A phenylalanine on a strand of the target, a bacterial riboflavin kinase, lies against the CDR3 loop of the starting nanobody, where an arginine and a leucine both touch it. All structures and binding effects described here are predictions, and none of these binders has been made or tested.

The target sequence, possibly one domain of the enzyme, is: MQTVTGIITPHRGRGTRLGVPTINLPAPADIPDGVYAGYVQHQSNRYPAAVFVGAAITFGEQDRQIEAHIIDQTITLTGAVTIDLIKCIRPNQRFPNSEQLQQQMQSDIRVIKQCLQELSQNN

The starting nanobody is: QVKLQQSGGGLVQPGGSLRLSCAASESISRPHVMGWYRQAPGNQRELVATITSGGSINYADSVKGRFTISRDNAKNTVYLQMNNLEPGDTAVYYCNLVVEYRPGLSYEYWGQGTQVTVSS

In silico complex, binder last:
Amino acid sequence: MQTVTGIITPHRGRGTRLGVPTINLPAPADIPDGVYAGYVQHQSNRYPAAVFVGAAITFGEQDRQIEAHIIDQTITLTGAVTIDLIKCIRPNQRFPNSEQLQQQMQSDIRVIKQCLQELSQNN
Amino acid sequence: QVKLQQSGGGLVQPGGSLRLSCAASESISRPHVMGWYRQAPGNQRELVATITSGGSINYADSVKGRFTISRDNAKNTVYLQMNNLEPGDTAVYYCNLVVEYRPGLSYEYWGQGTQVTVSS
């Protein structure tokens, strides 16, 4: 399990994508790119999350980001957060269209939920 | 669904110039990259130039100093000014749009392709 701590500030166009809450932080160099099952910790709460690690196109190839999507909840968080990366479920991919990307993301959420349920003893 | 409409291209002598245009059918609010790739017969499609929504530019080594990419945000259009053209620049040029959904995760659209022929 790897952890990343950061401060979430509200930014137009970055805090929520497609009406779903998201969290964006710079990615440490020692965390491999990929899609992870994980958690977002904020105050006394721990939320299951899909965590995406990779290069952000608009920041250049060396500007790596972590983005966490809280699963099954519409919650906007600000202030200090901790992201727990539990298990990489697949590598990053470029998709031939938005529909295929969105279909894969829905499958990822199902896989992540199952992964976190099965790893009930993982820390 | 975004569509990319290319224009420009044609036949030109070595040392000549051409300007390619690629218009996106709508503005793109997400982070994105636009640019050109080219493909000569029997070869793989190769990168020529890109420009990000934030303005960062990248060129293939083979075109640096000869080609200039630019964009007009009001027209959702990207341009490739090609100067001092060589026979090795002969190819079909494809406009490409890559839209970022999440870091490391993207999807793309391609233009129809424009033939550029450099011949004496």

Numbering runs sequentially along each chain and follows no antibody scheme. That phenylalanine is target Phe52. Around it, CDR3 also meets target Glu67, the stretch from Gly54 to Ile57, Arg94 and Phe95, and the helical residues Leu101 and Met105. Each candidate is compared with the parent sequence, meaning the best design so far.

The first candidate combines Ser53Gly in CDR2, where the serine has no steady contact, with Tyr107Trp in CDR3, where the tyrosine rests on target Phe95, Asn97, Ser98 and Leu101. It ranks higher, and both edits are carried forward. Gly53 makes no steady contact either, Trp107 covers the same residues as the tyrosine, and binder Ser106 loses a hydrogen bond to target Arg94. The broader indole may fill this patch better, though the glycine could also contribute.

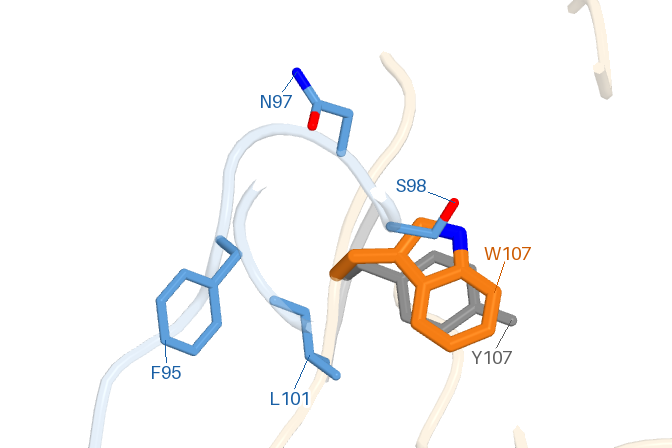
Tyr107Trp beside target Phe95, Asn97, Ser98 and Leu101, with the old side chain gray, the new one orange and target residues blue. Here and below, any dashes link polar atoms that lie close in one sampled model; the text goes by what most predictions agree on, which may be fewer bonds.

Asn96Thr and Pro103Phe come together in CDR3. The asparagine only grazes target Arg94, while the proline packs against target Gly54, Gln65 and Glu67. Predicted binding is greatly reduced, and the pair is dropped. The pose is too uncertain to assign new contacts. A phenyl ring may be too large for the proline's place, but the edits cannot be separated.

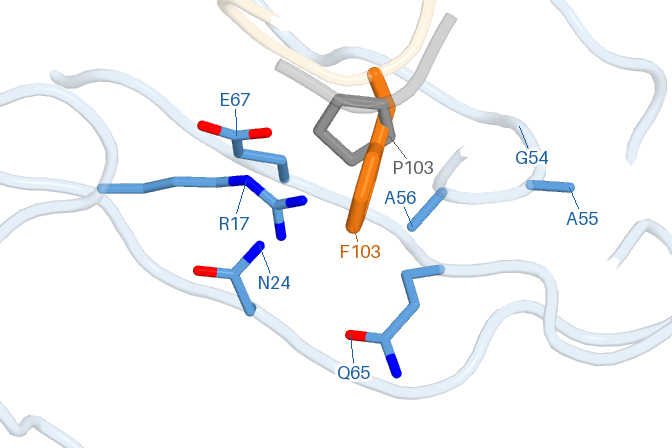
Pro103Phe with target Gly54, Ala55, Ala56, Gln65 and Glu67.

Pro31Asp changes a CDR1 residue that brushes target Ile57, and the accompanying Ser106Ile changes one that shares a backbone hydrogen bond with target Phe95. This candidate ranks far lower and is set aside. Again no reliable pose emerges. A charge beside a hydrophobic residue, or a branched side chain crowding the paired backbones, could be responsible.

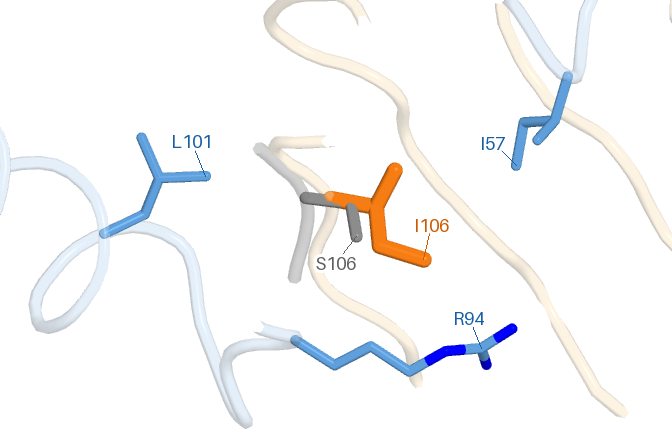
Ser106Ile with target Ile57, Arg94 and Leu101.

Leu105Gln replaces a CDR3 leucine nestled among target Phe52, Phe95, Leu101 and Met105. The edit is predicted to stabilize the complex substantially, and it joins the parent sequence. The glutamine keeps the Phe52 and Met105 contacts, gives up the other two, and hydrogen bonds to target Arg90 and Asn92. Binder Gly104 and Ser106 also gain backbone hydrogen bonds with target Gln93. The pocket looks hydrophobic but has polar groups within reach, and an amide that satisfies them probably seats the neighboring backbone better too.

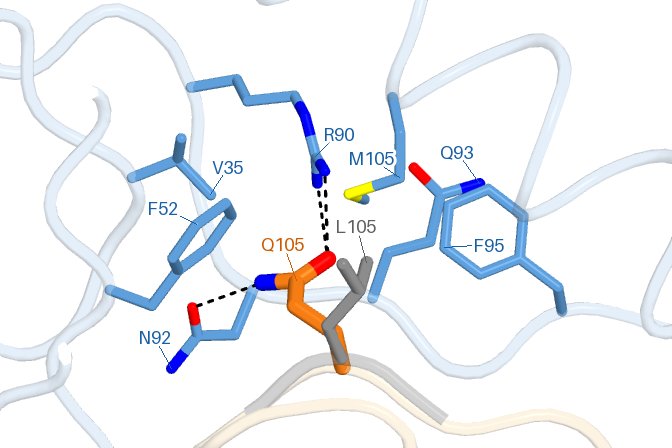
Leu105Gln among target Phe52, Arg90, Asn92, Gln93, Phe95 and Met105.

Thr52Asp alters a CDR2 threonine lying on target Ile57. With it comes Arg102Lys in CDR3, where the arginine packs on target Phe52, forms a salt bridge with Glu67 and hydrogen bonds to His69. Predicted binding is improved, so both edits stay. Asp52 hardly reaches Ile57, and Lys102 keeps Phe52 and the salt bridge while letting go of His69. The contacts do not explain the gain, and neither edit can claim it alone.

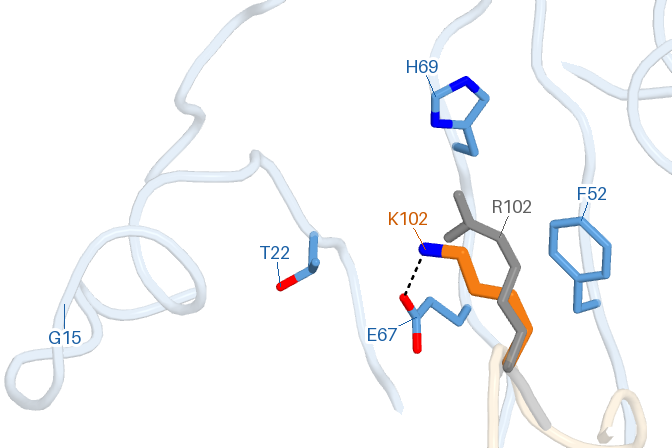
Arg102Lys with target Phe52, Glu67 and His69.

Next, Arg30Glu in CDR1 is paired with Gly104Phe in CDR3. The arginine has no steady partner in the current parent sequence, whereas the glycine's backbone hydrogen bonds to target Ala55 and Gln93. The pair is predicted to be very harmful and is discarded. Glu30 gains a salt bridge to target Arg17, and Phe104 presses on target Phe52 through Ala55 and on Gln65. However, the backbone bonds at 104 vanish, and binder Lys102 stops packing on target Phe52 and Glu67. The ring probably wedges the loop out of position.

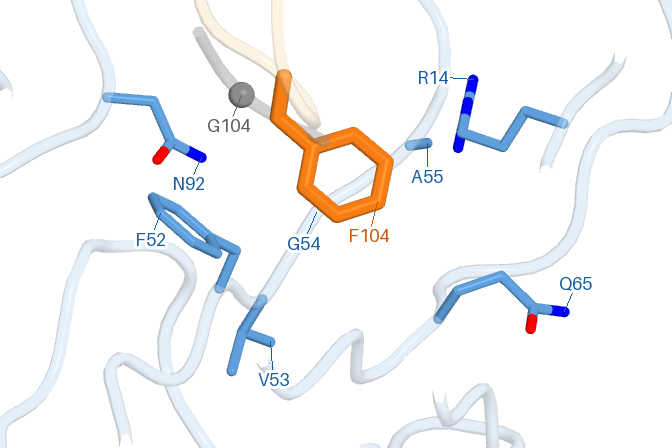
Gly104Phe with target Phe52, Val53, Gly54, Ala55 and Gln65.

Gly54Arg adds a long side chain at a CDR2 position with no steady target contact. Predicted binding is essentially unchanged, and the parent sequence stands. The arginine reaches target Thr58, but this peripheral contact seems to be worth little.

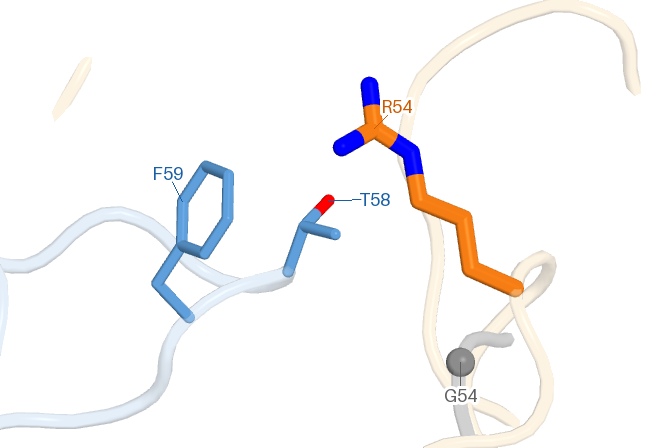
Gly54Arg near target Thr58 and Phe59.

Gly54Arg appears again, now with Tyr109Ser in CDR3; neither original residue touches the target consistently. The combination is predicted to be harmless but brings no gain, so it is not kept. Neither new residue finds a steady partner. Target Arg94 trades its salt bridge with binder Glu108 for a hydrogen bond with binder Ser106, which suggests that its partners can vary.

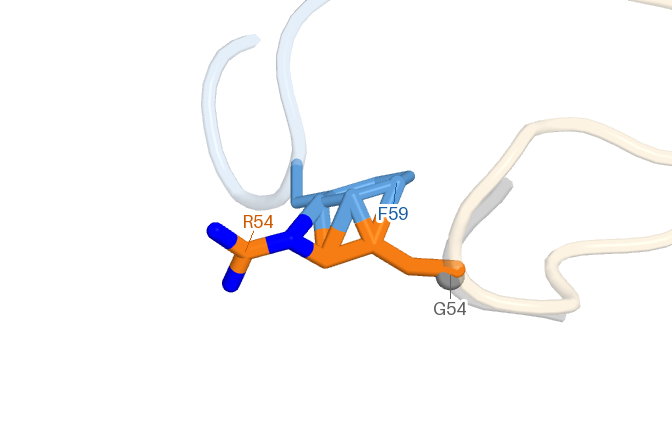
Gly54Arg near target Phe59, with the old binder laid onto the new pose.

Another candidate joins Tyr109Ser, at that same unengaged position, to Pro103Ala, which removes the ring lying on target Gly54, Gln65 and Glu67. It ranks about level with the parent sequence, which is retained. Ala103 touches target Phe52 and Gln65, and its backbone hydrogen bonds to Glu67. The binder's N-terminal glutamine picks up target Asn97 and Ser98, while the bond from Gly104 to target Gln93 and the Glu108 salt bridge are lost. A small residue apparently can stand in for the proline, with gains and losses balancing.

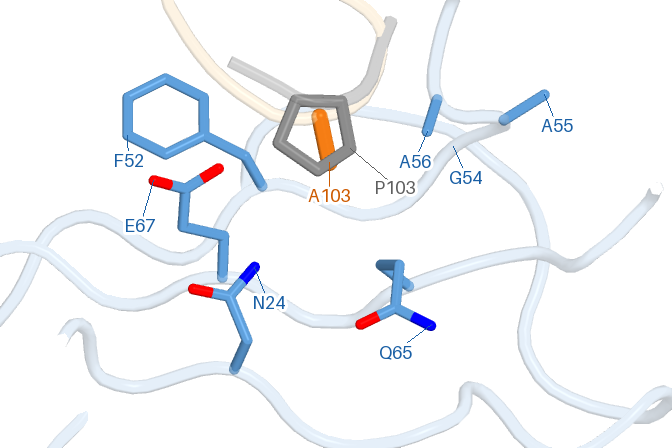
Pro103Ala with target Phe52, Gly54, Gln65 and Glu67.

Pro31Thr edits the CDR1 proline, which in this parent sequence sits against target Ile57 and Thr58. It is predicted to destabilize the complex and is left behind. The threonine only skims target Arg17 and Thr58, and a new salt bridge from binder Glu100 to Arg17 does not compensate. The rigid, nonpolar ring likely suits the Ile57 surface better.

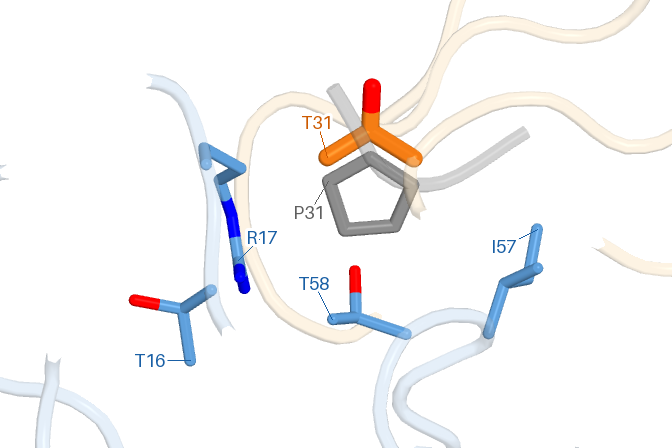
Pro31Thr with target Arg17, Ile57 and Thr58.

Tyr101Phe and Ser106Leu both fall in CDR3, where the tyrosine packs on target Leu101 and Met105 and the serine's backbone pairs with target Gln93 and Phe95. The candidate ranks far lower, and neither edit is kept. Phe101 preserves the tyrosine's contacts. Leu106 leans on target Arg94 and keeps the Phe95 bond but loses the one to Gln93, and binder Pro31 leaves target Ile57. Bulk at 106 is the likelier cause, given the earlier result with isoleucine, although neither edit at 106 is tried alone.

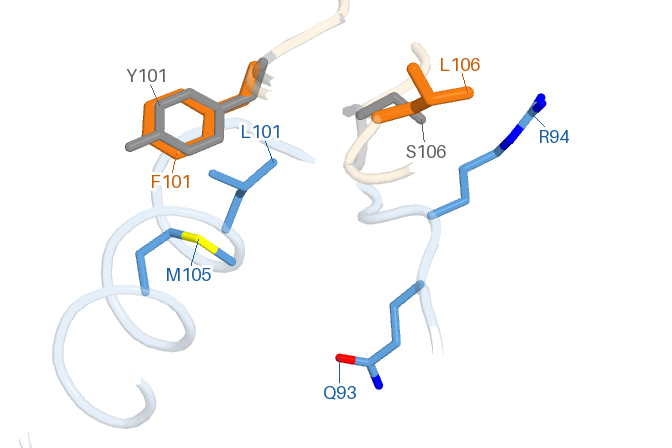
Ser106Leu and Tyr101Phe with target Gln93, Arg94, Leu101 and Met105.

Pro103Ala returns alongside Gly104Leu, changing both the proline on target Gly54, Gln65 and Glu67 and the glycine bonded to target Ala55 and Gln93. Predicted binding is sharply reduced, and the parent sequence stays. Ala103 makes a backbone hydrogen bond to Glu67, and Leu104 spreads across target Phe52 through Ala56, Gln65 and Glu67 at the expense of the glycine's backbone bonds. Target Ile57 loses its packing with binder Pro31 and Val33 and its hydrogen bond with Glu100. Since Ala103 is tolerated in another pairing, the leucine is the probable culprit, displacing the loop as phenylalanine seems to.

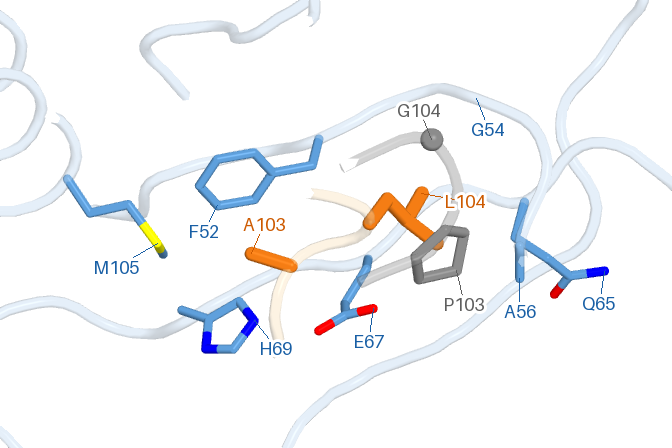
Gly104Leu and Pro103Ala with target Phe52, Gly54, Ala56, Gln65 and Glu67, the old binder laid onto the new pose.

Ser29Arg lengthens a CDR1 residue that has no steady contact. The ranking stays much the same, and the edit is not adopted. The arginine just brushes target Leu18, presumably too lightly to matter.

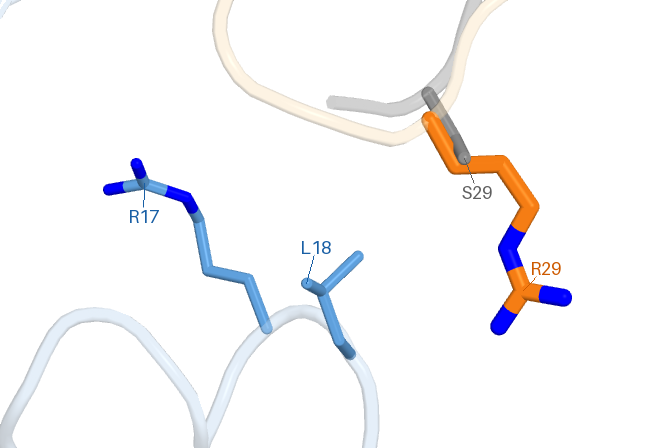
Ser29Arg near target Arg17 and Leu18.

Trp107Ser removes the indole that now covers target Phe95, Asn97 and Ser98. The edit is predicted to be harmful, so the tryptophan remains. Serine touches only Asn97. Binder Tyr109 picks up target Asn97 and Ser98, but binder Tyr101 loses target Met105 and Pro31 loses target Ile57. A side chain this small probably leaves too much of the patch uncovered.

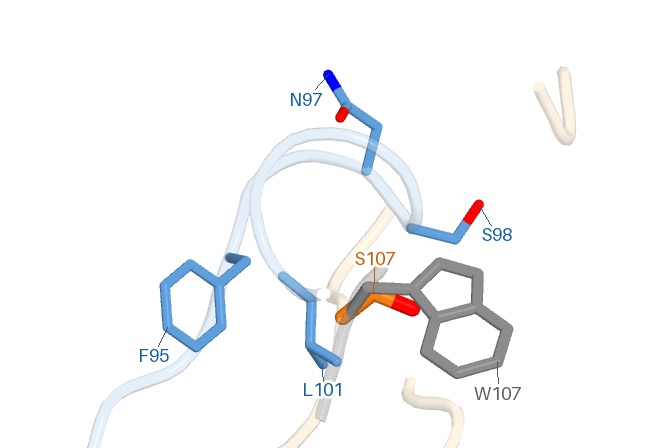
Trp107Ser with target Phe95, Asn97, Ser98 and Leu101.

Tyr101Val shortens the binder residue resting on target Leu101 and Met105. It ranks lower and goes no further. Valine touches both residues and binder Lys102 now reaches Met105, but binder Gln105 loses Met105, Ser106 loses its backbone bond to target Gln93, and Pro31 comes off target Ile57. The aromatic ring may brace the surrounding loop in a way that a short, branched side chain cannot.

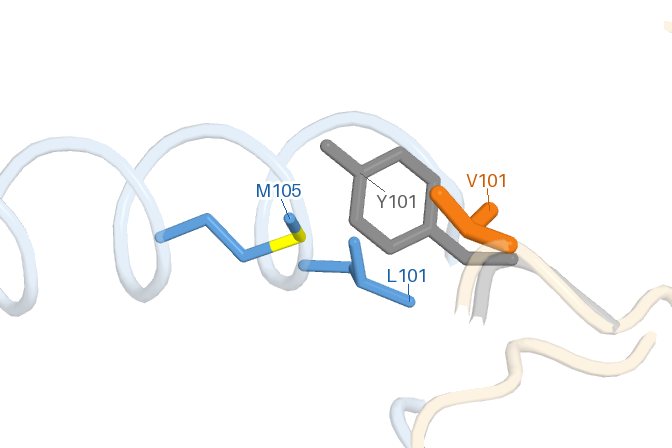
Tyr101Val against target Leu101 and Met105.

Ser29Asp, at the unengaged CDR1 position, is combined with Trp107His, at the ring over target Phe95, Asn97 and Ser98. Together they are predicted to destabilize the complex, and both are dropped. Asp29 makes no steady contact. His107 touches the tryptophan's partners plus target Leu101, while binder Glu108 stops packing on target Arg94. A smaller, more polar ring may bury the patch less well, though the added charge at 29 cannot be ruled out.

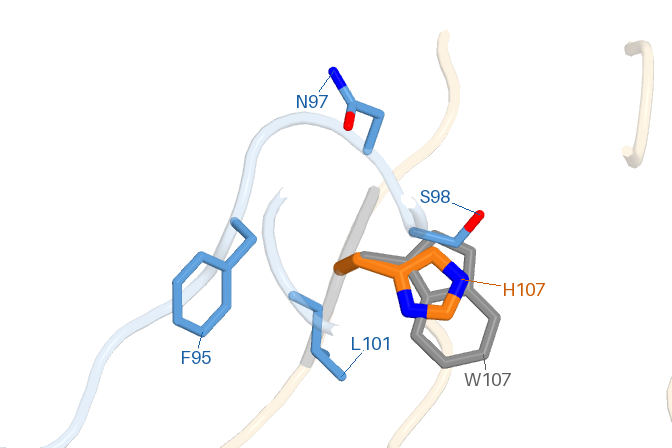
Trp107His with target Phe95, Asn97, Ser98 and Leu101.

Lys102Gln neutralizes the side chain that lies on target Phe52 and forms a salt bridge with Glu67. Predicted binding is reduced, and the lysine is retained. The glutamine keeps Phe52 and hydrogen bonds to target His69 but no longer meets Glu67. A neutral hydrogen bond appears to be a poor substitute for the charge pair.

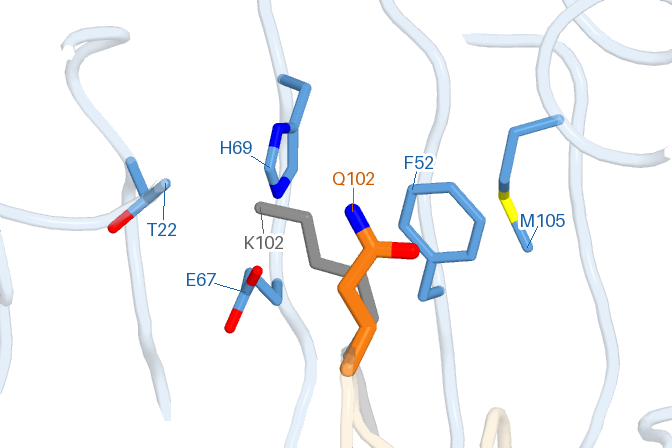
Lys102Gln with target Phe52, Glu67 and His69.

Lys102Arg and Trp107Tyr restore two starting residues, replacing the lysine on target Phe52 and Glu67 and the tryptophan on target Phe95, Asn97 and Ser98. This candidate ranks lower and is not carried forward. Arg102 keeps the salt bridge and adds target His69, and Tyr107 adds target Leu101, so the contacts do not account for the loss. The result favors lysine and tryptophan as a pair without showing which matters more.

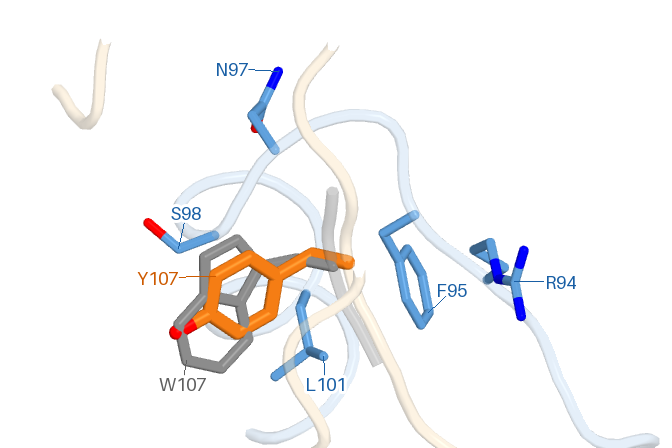
Trp107Tyr with target Arg94, Phe95, Asn97, Ser98 and Leu101.

The best design overall carries Thr52Asp, Ser53Gly, Arg102Lys, Leu105Gln and Tyr107Trp. It ranks far higher than the starting nanobody, and its interface is predicted with confidence.

Its sequence is: QVKLQQSGGGLVQPGGSLRLSCAASESISRPHVMGWYRQAPGNQRELVATIDGGGSINYADSVKGRFTISRDNAKNTVYLQMNNLEPGDTAVYYCNLVVEYKPGQSWEYWGQGTQVTVSS

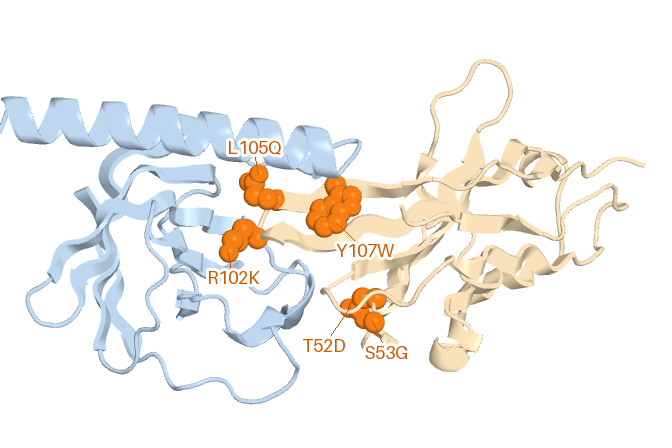
The whole final complex, with the target pale blue, the binder pale orange and side chains that differ from the start shown as orange spheres.

For this target, the predictions favor a CDR3 that lies close enough to pair its backbone with target Ala55, Gln93 and Phe95. The best-supported gain is glutamine at binder position 105, which packs on target Phe52 and Met105 while hydrogen bonding to Arg90 and Asn92. They also favor a positive charge at 102 facing target Glu67, a large aromatic at 107 over target Phe95, Asn97 and Ser98, tyrosine at 101 against target Leu101 and Met105, and proline at 31 on target Ile57. Binder Glu100 and Glu108 engage target Ile57 and Arg94, but neither is edited, so their worth is untested.

The predictions argue against shrinking 101 or 107, neutralizing 102, and adding bulk in the middle of the loop. Glycine at 104, serine at 106 and proline or alanine at 103 are the safer choices: every candidate with a large side chain at one of these positions ranks far lower, though each also carries a second edit. The edits tried at binder positions 29, 54 and 109 bring no predicted gain, and extra contacts appear to be worth little when they cost the loop its backbone hydrogen bonds.